Interviewer: The starting design is an 80-residue minibinder: NYHKTKRQKKFVEYIKFHFIGYKRRVAENGGASPQAKKNLKILLEIAERYLEFLEKGEADEEIKKELEELIELIKKELNQ

Its target is a bacterial pyrimidine/purine nucleoside phosphorylase: MAFPEKLTSVAIKVAANVYFDGAVVSRSVELPDGAKKTLGFMQRGQYEFNTRQAELMDIVSGSVEVMIPGADGPIRAVGGESFHVPADVEFAITVNEPTDYVCSFLPD

Here is the predicted structure of the unmutated complex.
Amino acid sequence: MAFPEKLTSVAIKVAANVYFDGAVVSRSVELPDGAKKTLGFMQRGQYEFNTRQAELMDIVSGSVEVMIPGADGPIRAVGGESFHVPADVEFAITVNEPTDYVCSFLPD
Amino acid sequence: NYHKTKRQKKFVEYIKFHFIGYKRRVAENGGASPQAKKNLKILLEIAERYLEFLEKGEADEEIKKELEELIELIKKELNQ
């Protein structure tokens, strides 16, 4: 796993981030060093997201394919794998089974 | 319905743009690399799963037809 089993001493935003009528849900956390992440879960389906900052997506468990405009091809990731999404893009994601992930927002 | 149709059309556009990009790169490189072919196979799987999704829901028939035509084009490309 590319991400630690647990995070300690984090601030957690109580209100969940809810997308697509609950098919995608995440919680925002802030680490002691000020780094911001979301811990999320996606049901099987197809979704579209936008980025402001570049993101590192760590797949904890599950299976996805990601289409980023301009990329050399689709990205496939399963549990234990990760991928980057550039800043300021729109991307589509196919979730093949319930998928658990950590999204880290990367500085400019 | 309007928002659902817009999302469906956009998803098919993502598939189309990736296919167009594949063909452009094949032309520039004088052929398809093993990685490019692998990427196109993944794109076909994405497209076929999305068609299955659209067939189960209330998808616009024009979007389904567009996706079916795109899938046929991708299949022809993979058989070269």

How does the binder sit?

Designer: Every structure and change in binding here is predicted, not measured. Two binder helices lie across the target's strands and loops. From the first, F11, Y14, I15 and H18 surround target M67, while R7 and K10 form salt bridges with target E48 and E90. From the second, I42, L43 and I46 gather on target P74, and E45 and R49 face target E65 and R76.

Interviewer: Taking that as the baseline, does N39H+I46F improve binding?

Designer: No, predicted binding is far worse. In the baseline, N39 hydrogen-bonds to the backbone of target D72, and I46 rests against target E65, M67 and P74. The variant has no reliable placement. Bulkier rings may crowd these sites, but this trial cannot separate the mutations.

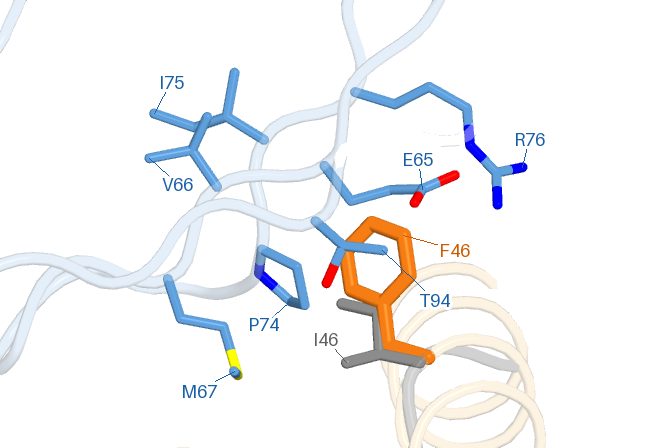
I46F laid onto the earlier pose near target E65, M67 and P74, with the old side chain gray, the new one orange and target residues blue. These views use one predicted model apiece and draw its polar contacts as dashes; the text counts only contacts that most of the models share.

Interviewer: True or false: relative to the baseline, R25H+I46H would favor binding.

Designer: False; it is expected to disfavor binding strongly. Histidine may be too short to keep R25's hydrogen bond to the target's D72 backbone, and too polar to replace I46. With the binding geometry uncertain, either could be responsible.

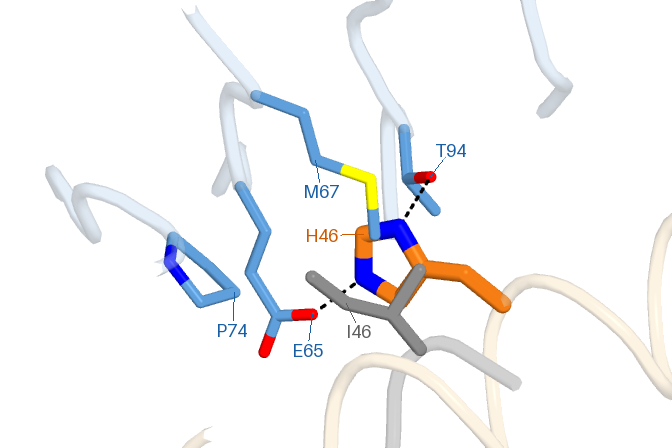
I46H beside target E65, M67, P74 and T94.

Interviewer: What's the binding outcome of I46D alone?

Designer: A large predicted reduction, with no dependable pose. Aspartate would replace hydrophobic contact with target M67 and P74 by a negative charge beside target E65. Both repulsion and the cost of burying a charge are plausible causes.

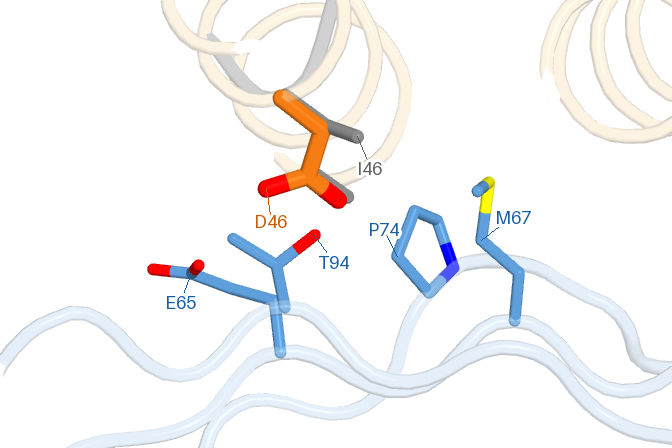
I46D laid onto the earlier pose, with target E65, M67 and P74.

Interviewer: Does R49I improve binding?

Designer: No, it's roughly neutral in the prediction, so R49 stays. Arginine pairs with target E65 and hydrogen-bonds to target N96, but also sits near the target's positive R76. Isoleucine only grazes the surface. Losing the attractions and the repulsion together may balance out.

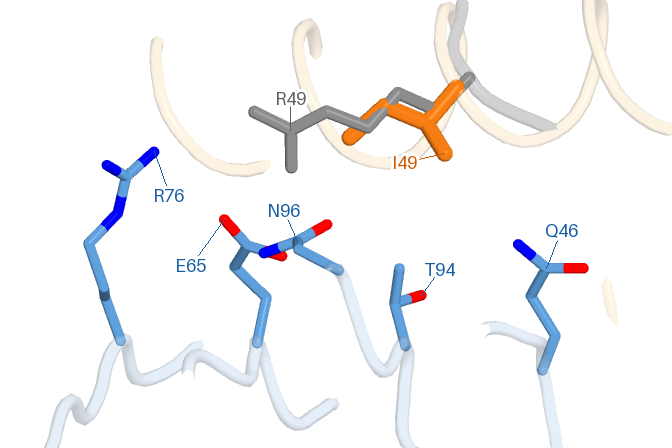
R49I among target Q46, E65, R76, T94 and N96.

Interviewer: True or false: R25H+I46Y would favor binding.

Designer: False; computed binding falls sharply, and the binder cannot be placed with confidence. Tyrosine may be too large for I46's spot against target M67 and P74, though losing R25's hold on target D72 could also matter.

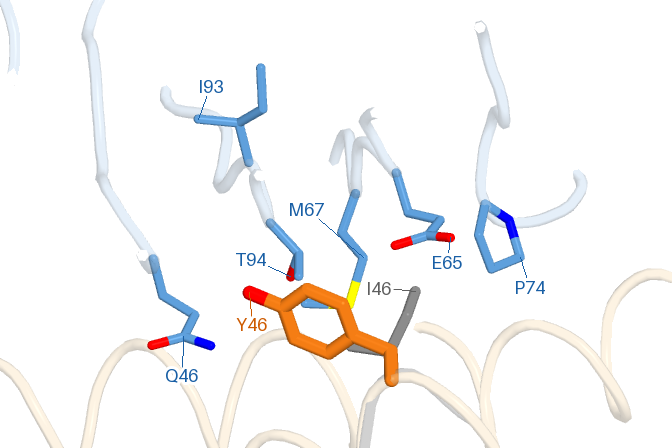
I46Y laid onto the earlier pose, with target Q46, E65, M67 and P74.

Interviewer: What's the outcome of R7Q?

Designer: A reduction in predicted binding. Binder R7 touches target F20, hydrogen-bonds to the target's Q46 backbone and forms the salt bridge with E48. Glutamine, shorter and uncharged, merely brushes E48, suggesting that this position needs reach and positive charge.

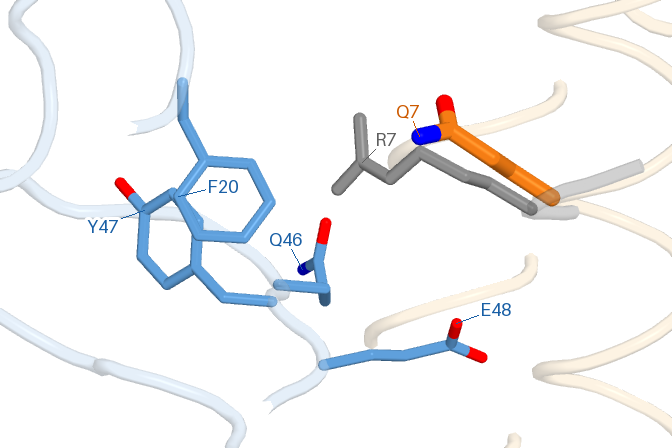
R7Q beside target F20, Q46, Y47 and E48.

Interviewer: Does E45S improve binding?

Designer: Yes, predicted binding improves, and E45S joins the baseline. Binder E45 has a salt bridge with target R76 but lies close to the target's negative E65. Serine gives up that bridge and hydrogen-bonds to E65, which binder I42 now touches too. Turning repulsion into a hydrogen bond probably outweighs the loss.

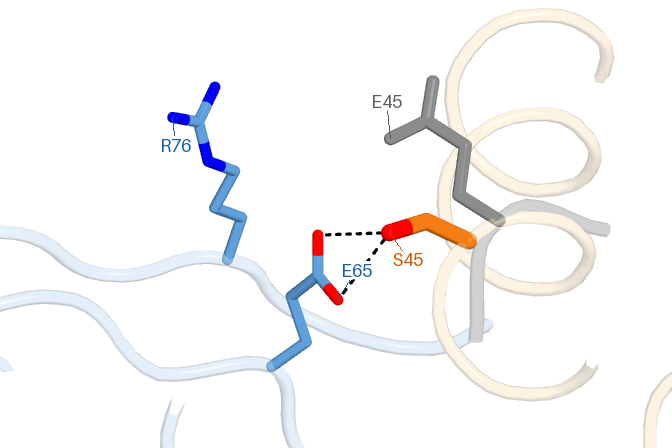
E45S with target E65 and R76.

Interviewer: True or false: relative to this new baseline, F11N would favor binding.

Designer: False; modelled binding is much weaker. The binder's F11 ring lies against target Q46, M67 and A92. A small, polar asparagine probably cannot cover that largely nonpolar patch, and no trustworthy pose emerges.

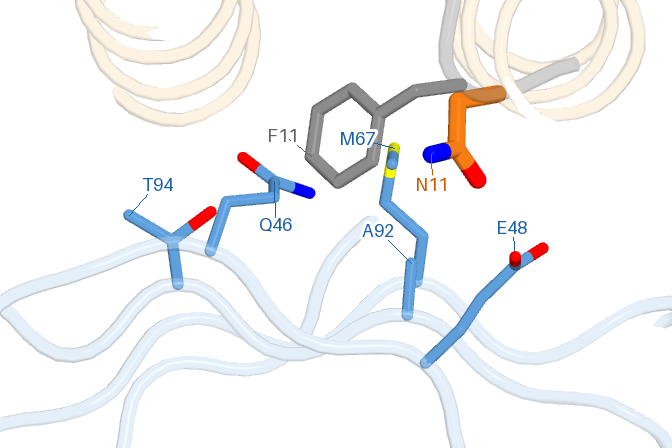
F11N near target Q46, M67 and A92.

Interviewer: What's the binding outcome of I42L?

Designer: A predicted reduction. Leucine keeps isoleucine's contacts with target E65 and P74 and even adds R76. However, binder S45 loses its hydrogen bond to E65, and binder L43 leaves P74. The different branching may unsettle these neighbors.

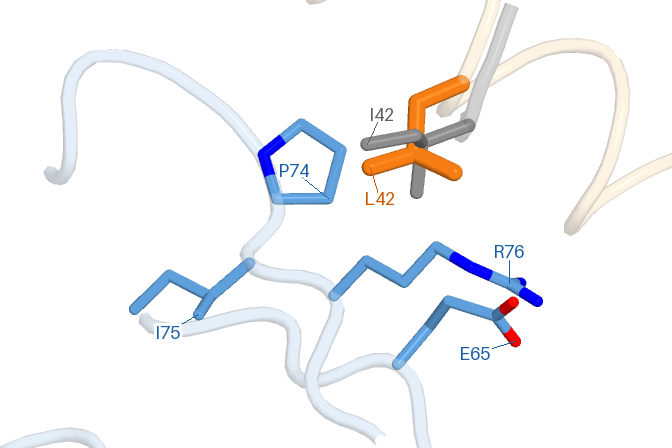
I42L against target E65, P74, I75 and R76.

Interviewer: Does Y14R+H18W improve binding?

Designer: Yes, it is predicted to, and both mutations carry forward. Binder R14 keeps tyrosine's contacts with target M67 and A92, and replaces a hydrogen bond to target E90 with a salt bridge. Binder W18 keeps histidine's contacts with target M67 and G73 and adds I68, A71 and P74. Meanwhile, binder R25 and I46 lose their packing against target D72 and P74, respectively. The gain could come from charge pairing, wider coverage or both.

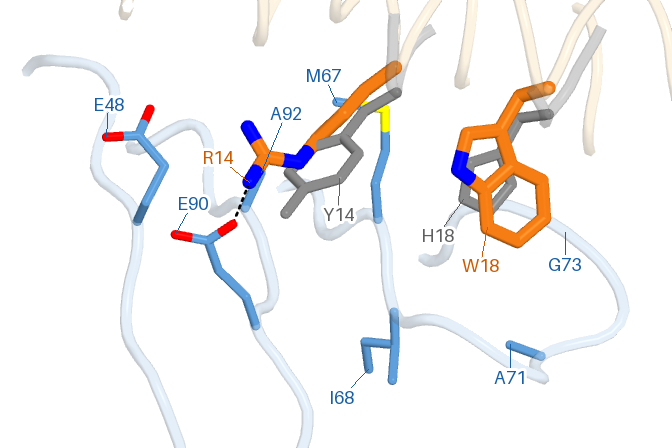
Y14R+H18W with target M67, I68, A71, G73, E90 and A92.

Interviewer: True or false: F53K would favor binding.

Designer: False; it is expected to weaken binding. Binder F53 leans on target Q46, which lysine hardly reaches. Binder R7 also loses its hydrogen bond to that residue's backbone, and F11 loses contact with target A92. The substitution may loosen this whole end of the interface.

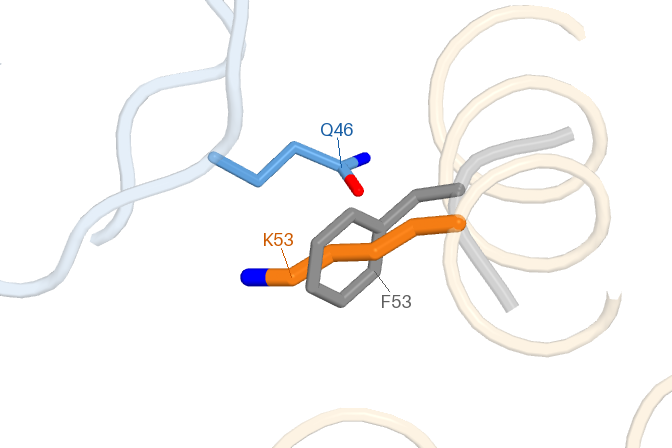
F53K beside target Q46.

Interviewer: What's the binding outcome of W18F?

Designer: A predicted improvement, so F18 enters the baseline. Phenylalanine gives up target I68 and A71 but holds M67, G73 and P74. Binder R25 settles back against target D72, and I46 against P74. The smaller ring seems to leave its neighbors room to fit.

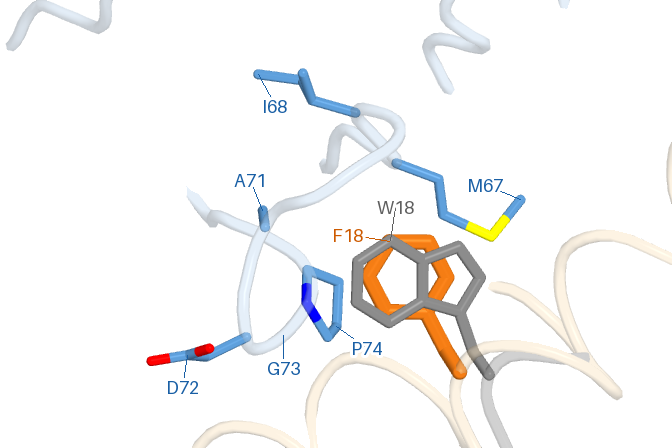
W18F with target M67, I68, A71, D72, G73 and P74.

Interviewer: Does R14L+I46T improve binding?

Designer: No, it makes computed binding far worse. Binder L14 still touches target M67 but loses A92 and the E90 salt bridge. Binder T46 gains hydrogen bonds to target E65 but lets go of P74, and binder R7 loses contacts as well. The new hydrogen bonds apparently cannot compensate, though each mutation's share is unknown.

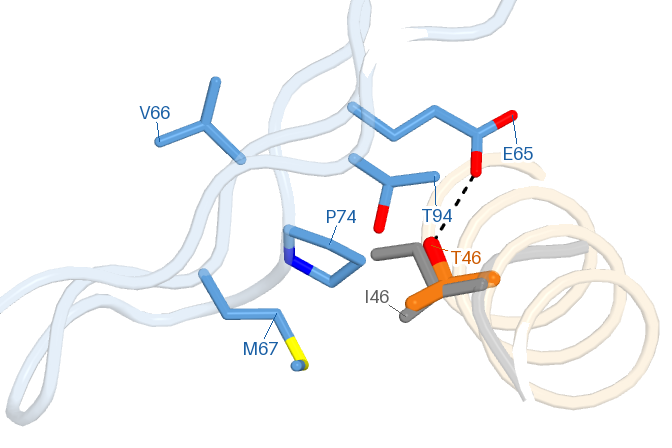
I46T near target E65, M67 and P74.

Interviewer: True or false: R49H+F53M would favor binding.

Designer: False; predicted binding is about the same, and the baseline stands. Histidine preserves R49's contact with target T94 and hydrogen bond to N96, without the like-charge encounter with target R44. Methionine only skims target Q46. A small gain may offset a small loss, or neither may matter much.

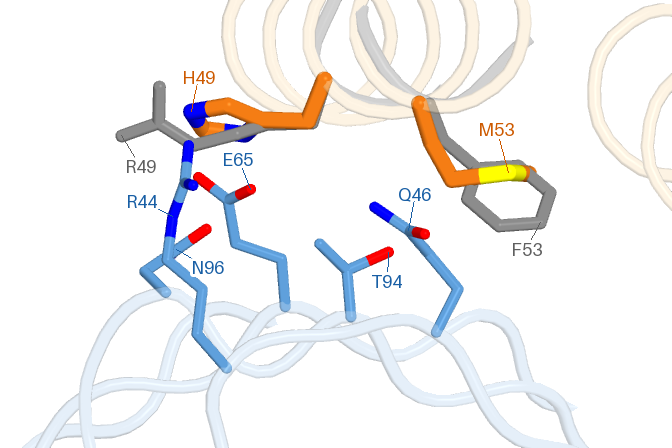
R49H+F53M with target R44, Q46, T94 and N96.

Interviewer: What's the outcome of Y50F?

Designer: No meaningful shift in modelled binding, so Y50 stays. Either ring rests on target Q46, which suggests that the tyrosine hydroxyl contributes little.

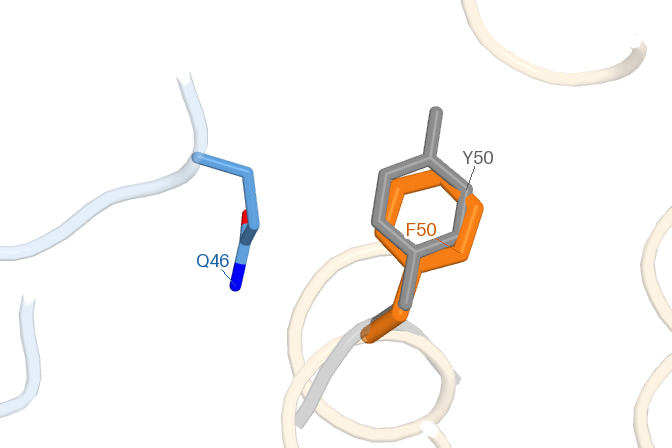
Y50F beside target Q46.

Interviewer: Does R14F+I42K improve binding?

Designer: No, predicted binding is much worse, and the pose is unreliable. Phenylalanine cannot form R14's salt bridge with target E90, while lysine brings positive charge to where I42 meets target P74 and R76. Either change might explain the drop.

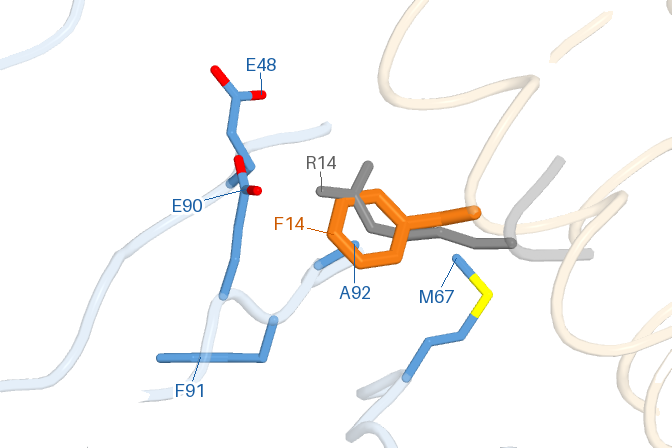
R14F near target M67, E90, F91 and A92.

Interviewer: True or false: N39H alone would favor binding.

Designer: False; it is predicted to disfavor binding heavily. Binder N39 sits against target G73, whereas H39 touches target F20, across the site, implying a different docking arrangement. The ring may not fit against the G73 loop. So the earlier N39H+I46F result cannot simply be blamed on I46F.

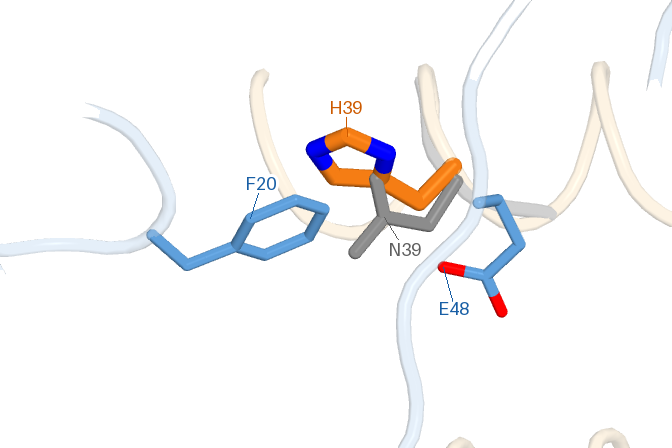
N39H with target F20 and E48, the old binder laid onto the new pose.

Interviewer: Which design comes out best overall?

Designer: The one carrying Y14R+H18F+E45S. Its predicted binding is far better than the starting design's, and its interface is modelled with confidence. Its sequence is: NYHKTKRQKKFVERIKFFFIGYKRRVAENGGASPQAKKNLKILLSIAERYLEFLEKGEADEEIKKELEELIELIKKELNQ

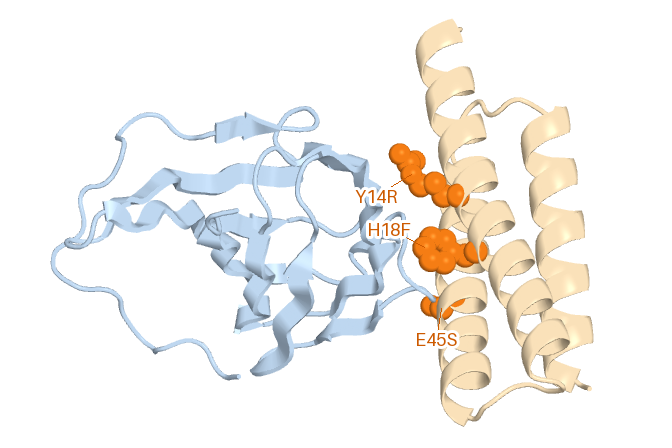
The whole final complex, with the target pale blue, the binder pale orange and the side chains of Y14R+H18F+E45S as orange spheres.

Interviewer: What does this target want from a binder?

Designer: The predictions favor a closely fitted hydrophobic center over target M67 and P74, built around binder F11, F18, I42 and I46. Shape counts: phenylalanine does better than tryptophan at 18, and isoleucine better than leucine at 42, even though each alternative touches more of the target.

Around that center, they favor long, positive side chains at binder positions 7 and 14, facing target E48 and E90, although R14's benefit is never isolated. They also favor a small, neutral hydrogen-bond donor at 45 beside target E65, asparagine at 39, and a nonpolar side chain at 53 against target Q46. Binder position 49 is tolerant, and 50 accepts either ring tried.

They argue against small polar or acidic replacements at binder positions 11 and 46, a negative charge at 45, histidine at 39 and lysine at 53. Rings at 46 are suspect too, but appear only alongside other mutations.